User: The target is a DUF86 domain-containing protein from the TACK group of archaea, possibly a single domain of it, and the binder is a 70-residue minibinder.

Target sequence: MNRRMRYLDKLRHIDKRISNIRRWLPELGDEKTKLAIYKAFQEIVEAIFDIIAMKLVDLRIPPKDNYANLEELERRGMMEGSLLDTLREANGLRNRLVHSYNTLSDEIALKSIELLLPKLERVREVMEGWI

Starting binder: MSEEEKKIDKFLEEAIIQLAASDKEKLDKKKVKEGLKLIERIKKEDPKTRKKLKEELKKVLIKGGINPPQ

Predicted complex (target, then binder):
């Protein structure tokens, strides 16, 4: 599988998980669906940052942590500031959900996921244009 | 819906995202709880009260080290 196909597979995975969350949010009525939404969100964010790391490698830039990689995109003008802020926020929420320290109510986390989703879809569109 | 109501709704959306994404160094649990209470009040209040509470929420976010949305 070539580099382009790996890139497209990750974009397709993002699309699938966005679609999952859009279908599952209105049906949310139990712990299992809530955890599935959290996992799908985690996978979207991870796939986005995987693509960013892959793009930096293609440009001969050693990838670092997620926030540092976003700084590199900013320095190179590869993504507008509003979308970079979206990714910082999404990464912050993903980190809180993964560590499960109960510092955030499920109501706020789920609403934040709902609000972030169209913004992450826009990021996905921008990254598609990198191919 | 009026333009002012649309701006308050957008402000609440951005505040929710910022509160969810904040770390302990920017906003502690007490400030998060204060922010959430203000958001719930703003949803229920008349337009004049909502505008006043929007400014109060901005102050809570600033005290927590968060640049508030417009």

What is the site like?

Advisor: It is mostly helical, running from E89 to L116 of the target, and mixes hydrophobic side chains with charged and polar ones. Every structure and every change in binding here comes from computation on predicted interfaces, and none is measured. The starting binder has no reliable placement on the target. It is the first incumbent, the best design so far, on which each variant is built.

User: Compared with the incumbent, does I16Y improve binding?

Advisor: No, predicted binding declines. Binder position 16, in the first helix, trades a branched aliphatic side chain for a larger aromatic one. Neither design docks convincingly, so contacts cannot explain the drop.

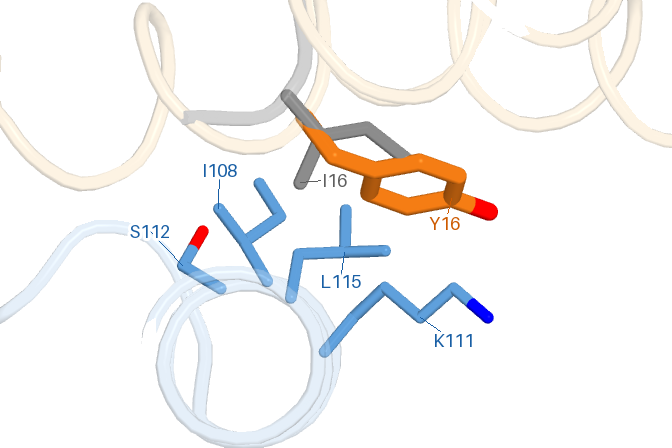
I16Y near target I108, K111, S112 and L115, with the old side chain gray, the new one orange and target residues blue. Each close-up shows one of several predicted models, with close polar atoms joined by dashes; the text goes by what most predictions agree on, which may be fewer bonds.

User: Does the A21M variant bind more tightly or more loosely than the incumbent?

Advisor: More loosely, by prediction. A long, flexible methionine takes the place of a small alanine in the first helix, and the binder still finds no dependable position, leaving the cause open.

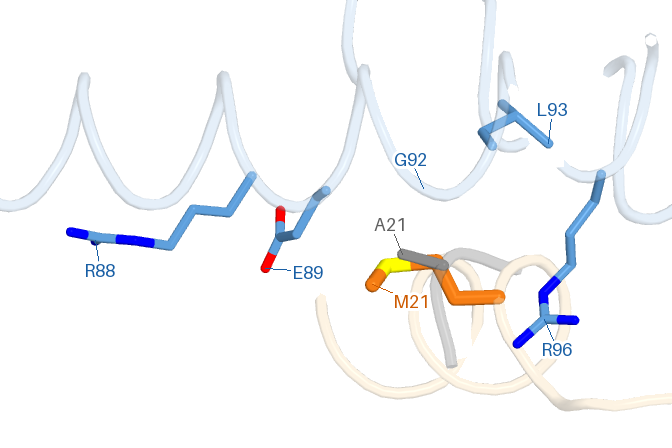
A21M with target E89, G92, L93 and R96.

User: Does L19I cost anything in binding?

Advisor: No, it gains predicted binding and becomes the incumbent. The binder now settles on the target, with the backbone of I19, in the first helix, hydrogen-bonding to target R96. Since that bond uses the main chain, isoleucine may help indirectly, by altering how the helix sits.

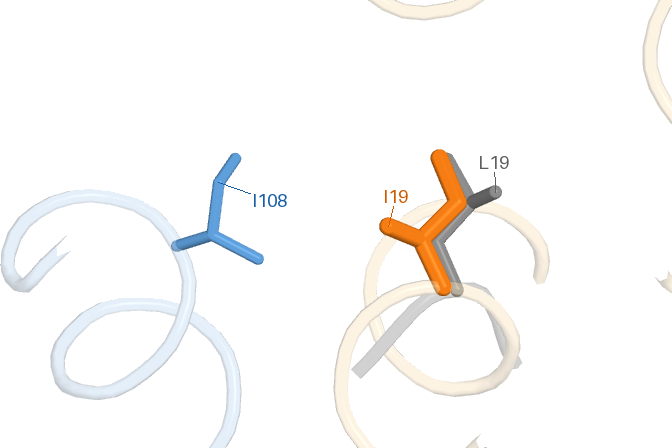
L19I with target I108.

User: Is binding improved by E13L+I17G?

Advisor: No, predicted binding falls sharply, and the placement becomes uncertain. In the incumbent's first helix, E13 rests against target L115, and I17 against E89, L115 and L116. Glycine removes that hydrophobic side chain and tends to destabilize helices, a plausible cause, though E13L may contribute.

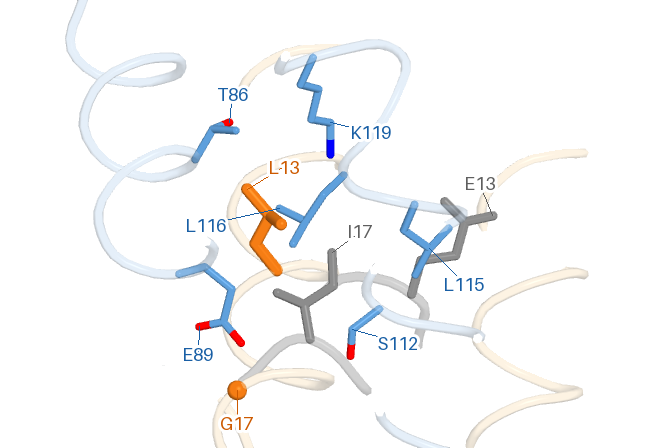
E13L+I17G with target E89, S112, L115 and L116.

User: Is I16V a tighter or a looser binder?

Advisor: Looser, in the model. Binder I16 lies against target K111, and with valine the docking is no longer dependable. Valine is one carbon shorter and may not reach far enough.

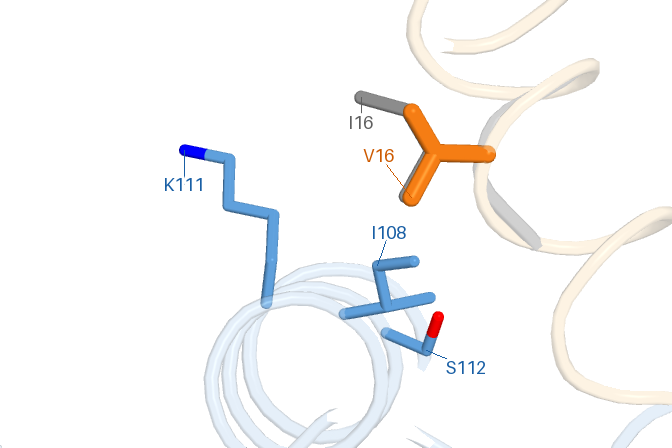
I16V with target I108, K111 and S112.

User: Is there a binding cost to A20Q+L36I?

Advisor: Yes, a large predicted loss. Binder A20 touches target L104 and hydrogen-bonds to R96 through its backbone, while L36, in the second helix, meets target I108. The variant has no clear placement. Glutamine may crowd the space alanine fills, but this pair cannot separate the replacements.

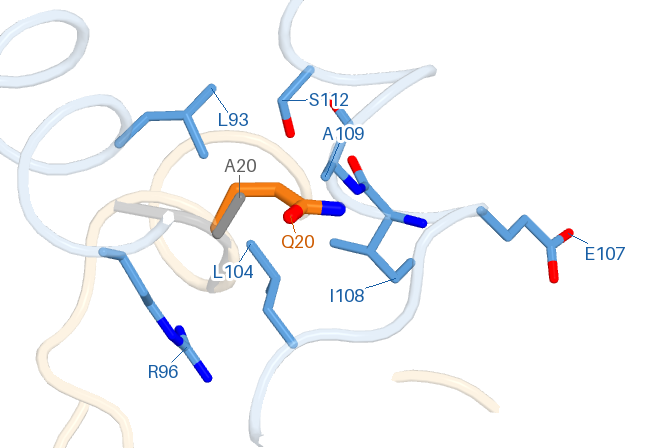
A20Q, laid onto the earlier design's pose, with target R96, L104 and I108.

User: Does A21S+E40R improve on the incumbent?

Advisor: Yes, predicted binding improves, and both replacements carry forward. Binder E40, in the second helix, sits close to the like-charged target E107, and arginine turns that repulsion into a salt bridge. S21 keeps alanine's contacts with target E89 and G92, and binder K24 now leans on R96. The charge reversal is the likeliest reason, though it is not tested alone.

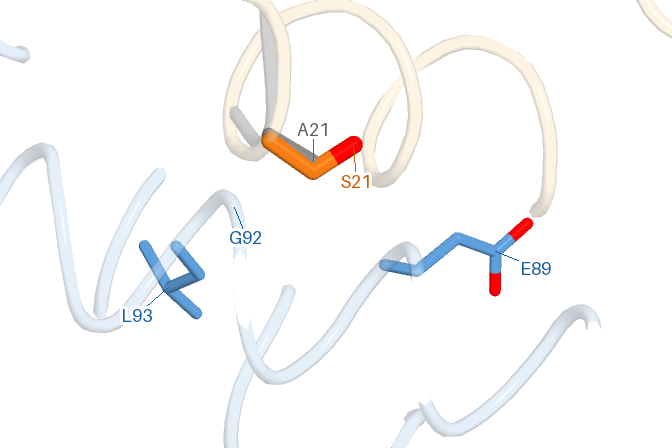
A21S with target E89, G92 and L93.

User: Does E13V tighten or loosen binding?

Advisor: It loosens predicted binding greatly. Binder E13 lies against target L115, yet a hydrophobic valine leaves the binder without a settled position. The negative charge may matter, or valine may suit the helix poorly.

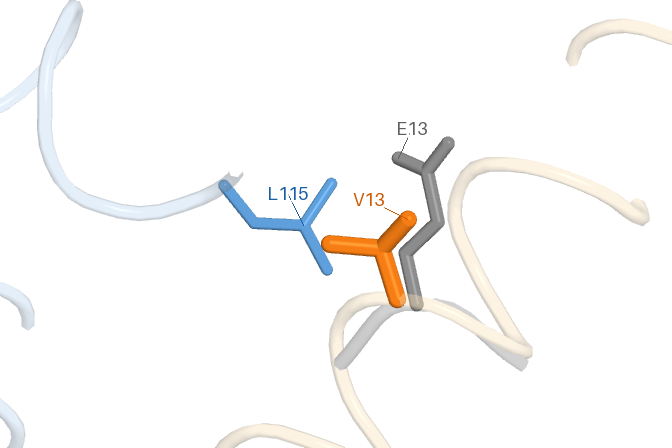
E13V, laid onto the earlier design's pose, with target L115.

User: Do we give up any binding with A20G+S21I?

Advisor: Yes, a great deal is predicted to go, along with any reliable docking. Glycine removes the methyl group that meets target L104, and isoleucine adds bulk where S21 lies against target E89 and G92. Either could disturb a close fit between helices.

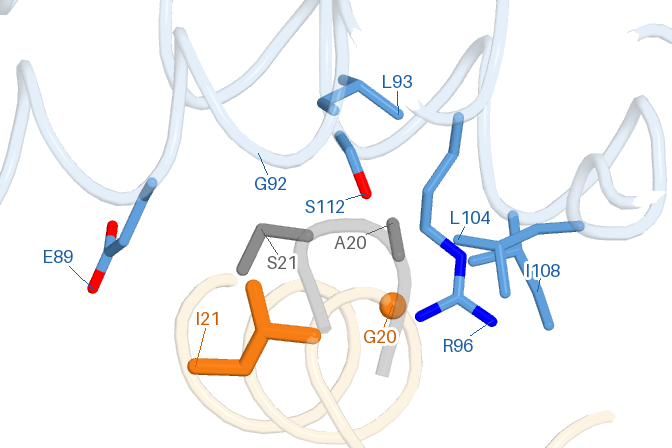
A20G+S21I with target E89, G92, R96 and L104.

User: Does S22I bring better binding?

Advisor: No, computed binding declines. Binder position 22, in the loop after the first helix, keeps its backbone hydrogen bond to target R96. Binder L27 gains a contact with target T103, but K24 loses its contact with R96, so isoleucine may shift the loop unfavorably.

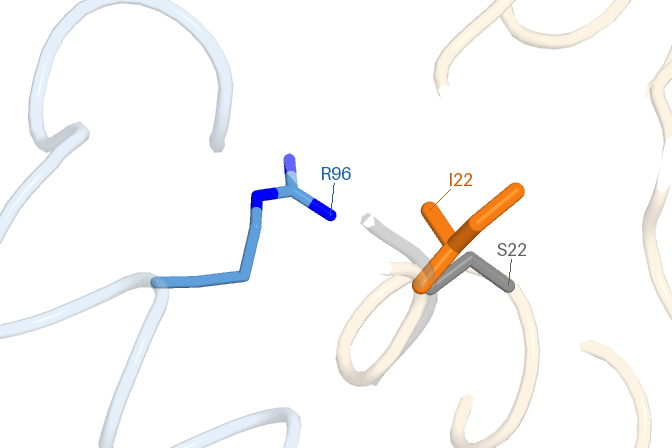
S22I with target R96.

User: Does I16N+S21G bind more tightly or more loosely?

Advisor: Much more loosely, by prediction, with no trustworthy placement. Binder I16 sits against target I108 and K111, where a polar asparagine would be a poor substitute. Glycine also strips away the side chain facing E89 and G92, and the two effects cannot be separated.

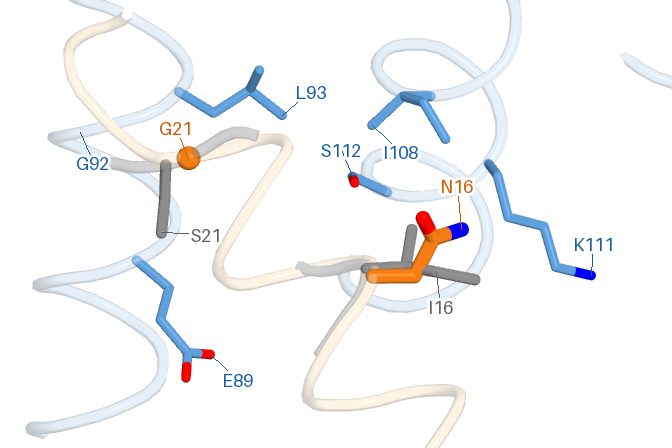
I16N+S21G, laid onto the earlier design's pose, with target E89, G92, I108 and K111.

User: Does I16L+L36F cost any binding?

Advisor: Yes, the predicted loss is large, and the docking becomes doubtful. Both binder positions touch target I108 in the incumbent, and both stay hydrophobic in the variant. That suggests shape matters here, whether the problem is leucine's different branching or phenylalanine's bulk.

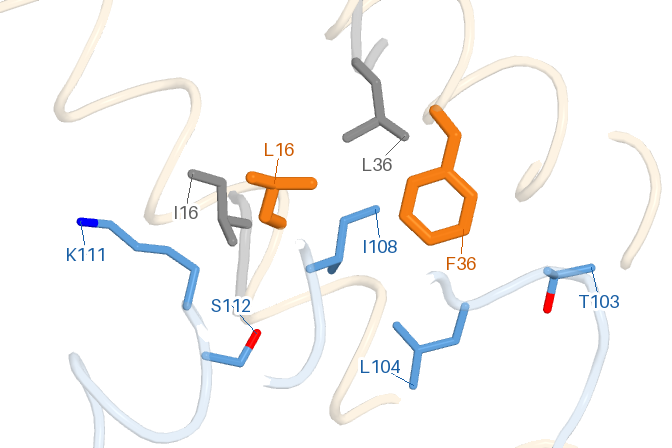
I16L+L36F with target L104, I108 and K111.

User: Is binding any better with K29Q+L36D?

Advisor: No, predicted binding is on a par, so the incumbent stays. In the second helix, K29 has no lasting target contact, and Q29 only grazes target T103. D36 trades leucine's packing against target I108 for a light touch on S105 and I108. Position 36 seems tolerant of a small charged residue, unless Q29 offsets a loss.

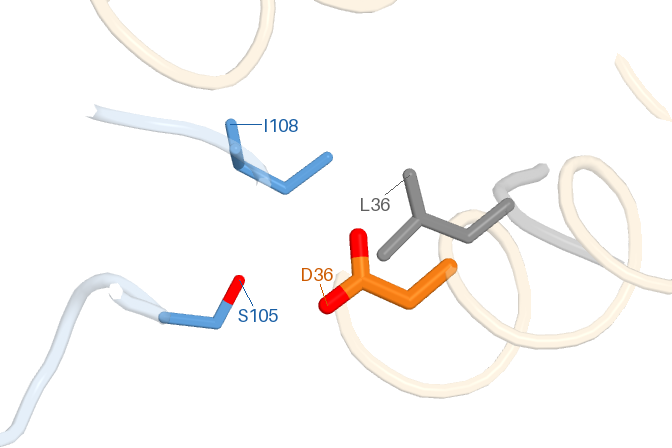
L36D with target S105 and I108.

User: Which way does I16Q move binding, tighter or looser?

Advisor: Far looser, in the prediction. With a polar amide in place of the isoleucine against target I108 and K111, the binder no longer docks reliably. Taken with the other variants here, this suggests a need for both isoleucine's hydrophobicity and its shape.

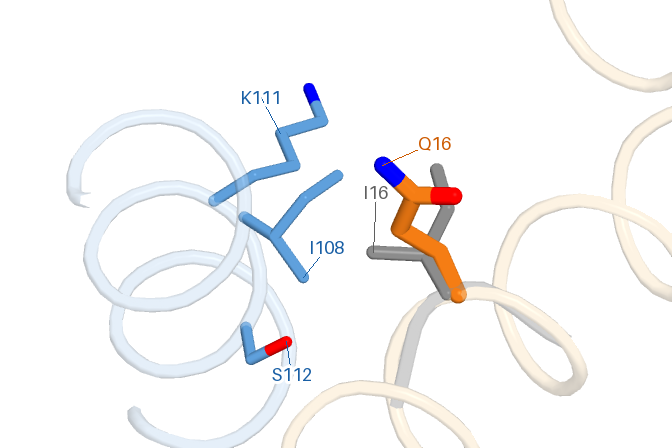
I16Q, laid onto the earlier design's pose, with target I108, K111 and S112.

User: Is any binding lost with E13N+S21W?

Advisor: Yes, predicted binding drops steeply, and the placement is unresolved. Asparagine removes the charge beside target L115, while tryptophan brings a large ring system to where serine meets E89 and G92. A target glycine lets a partner helix approach closely, so crowding is plausible, though either replacement could be responsible.

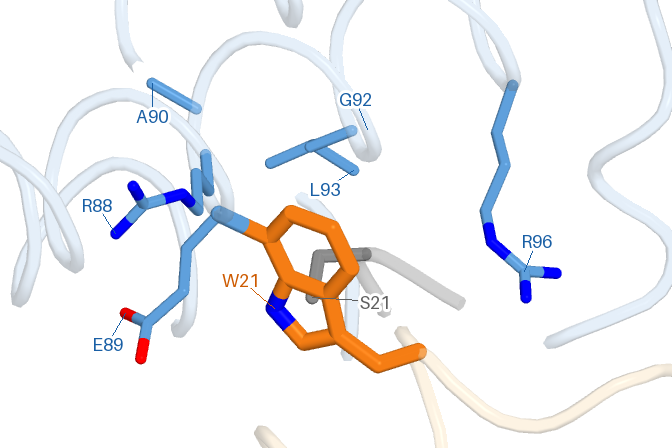
S21W with target E89, G92, L93 and R96.

User: Against the incumbent, does E13D+L36I improve binding?

Advisor: Yes, predicted binding improves greatly, and this is the new incumbent. D13 still meets target L115, I36 still meets I108, and the backbone of binder I16 gains a hydrogen bond to target S112. These conservative replacements may seat the first helix better, but neither can be credited alone. L36I also appears in the unfavorable A20Q+L36I, which casts suspicion on A20Q there, although the background differs.

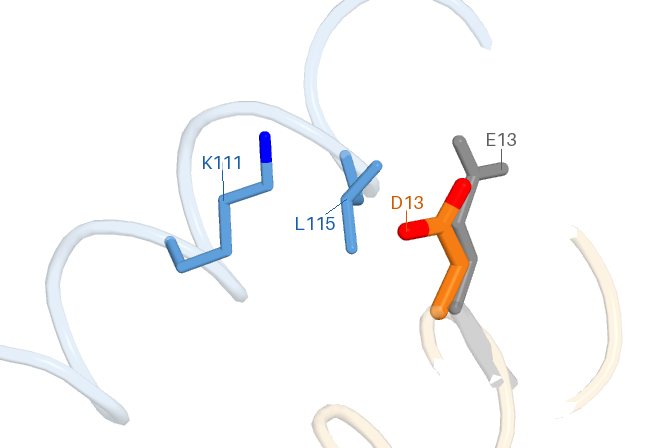
E13D with target K111 and L115.

User: Is binding tighter or looser with A20L+S22A?

Advisor: Much looser, as modelled, and no stable placement emerges. Leucine may be too large for the spot where A20 meets target L104. Alanine could in principle keep the backbone bond from position 22 to target R96, but losing serine may change the loop, so the cause is uncertain.

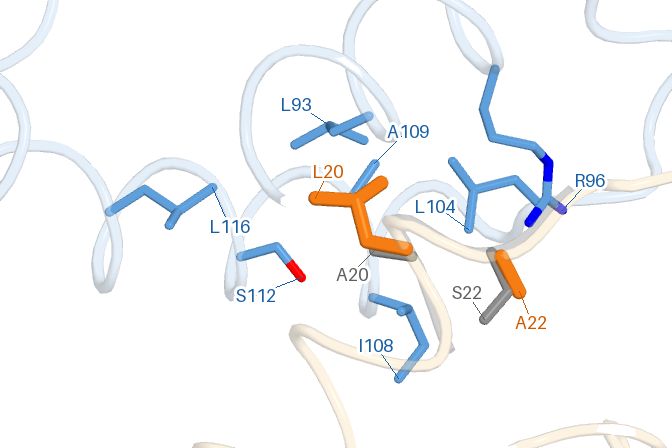
A20L+S22A, laid onto the earlier design's pose, with target L93, R96 and L104.

User: Does K24P carry a binding cost?

Advisor: No, it gains predicted binding and takes over as the incumbent. In the binder's loop, lysine touches target R96, whereas proline touches both R96 and T103, though S22 loses its backbone bond to R96. Proline may stiffen the loop in a useful shape, and it removes a positive charge beside the arginine.

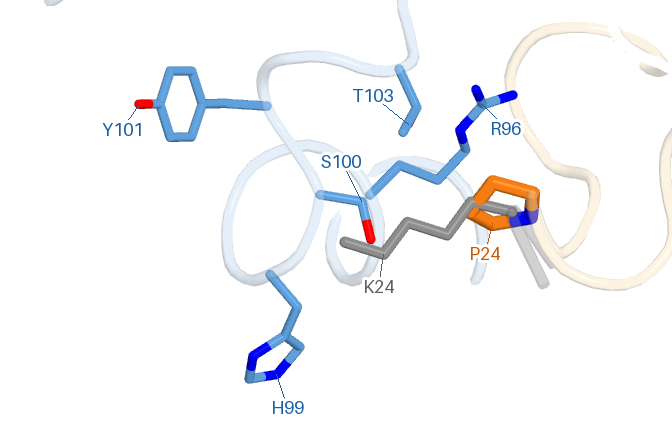
K24P with target R96, S100 and T103.

User: Does Q18L improve binding?

Advisor: No, predicted binding stays about level, and Q18 is kept. This first-helix glutamine hydrogen-bonds to target E89, while leucine only brushes it. The bond therefore seems to add little, as is common for polar contacts that compete with water.

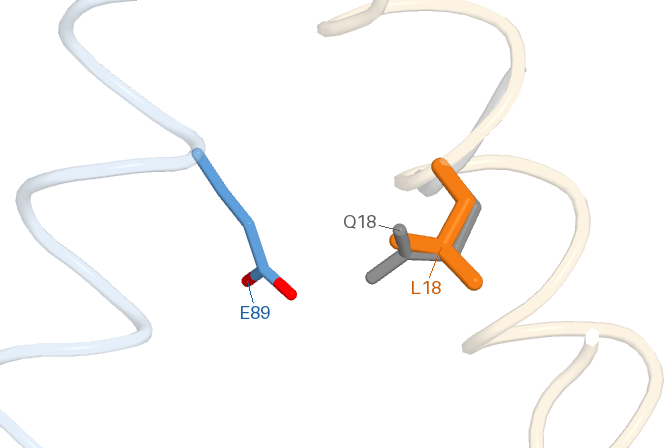
Q18L with target E89.

User: Which design is best overall?

Advisor: The one carrying E13D+L19I+A21S+K24P+L36I+E40R. It is predicted to bind far better than the start, and its modelled interface is confident.

Final binder: MSEEEKKIDKFLDEAIIQIASSDPEKLDKKKVKEGIKLIRRIKKEDPKTRKKLKEELKKVLIKGGINPPQ

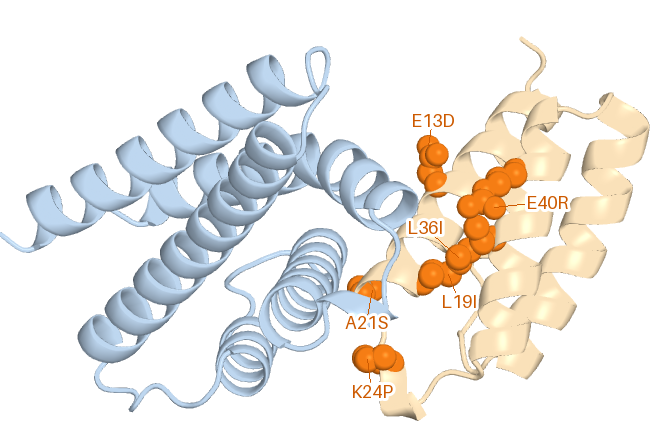
The final complex, with the target pale blue, the binder pale orange and side chains that differ from the start as orange spheres.

User: What does this target want from a binder?

Advisor: The predictions favor a closely fitted first helix with hydrophobic side chains at its center. Binder I16 lies against target I108 and K111, with a backbone bond to S112, and every variant replacing it fares worse. Binder I17 covers E89, S112, L115 and L116. Small residues suit the next turn, alanine at 20 against target L104 and serine at 21 against E89 and G92, although most evidence there comes from paired replacements. Position 13, beside L115, does best with an acidic residue, aspartate in the best design.

Around target R96, the predictions favor isoleucine at binder position 19, which bonds through its backbone, and proline at 24, which also reaches T103. In the second helix, they favor arginine at 40 opposite target E107 and isoleucine at 36 against I108, though position 36, like 18, appears to allow some latitude.

They argue against polar or differently shaped residues at 16, bulk at 20 or 21, glycine at 17, 20 or 21, valine at 13, isoleucine at 22, and a negative charge facing target E107.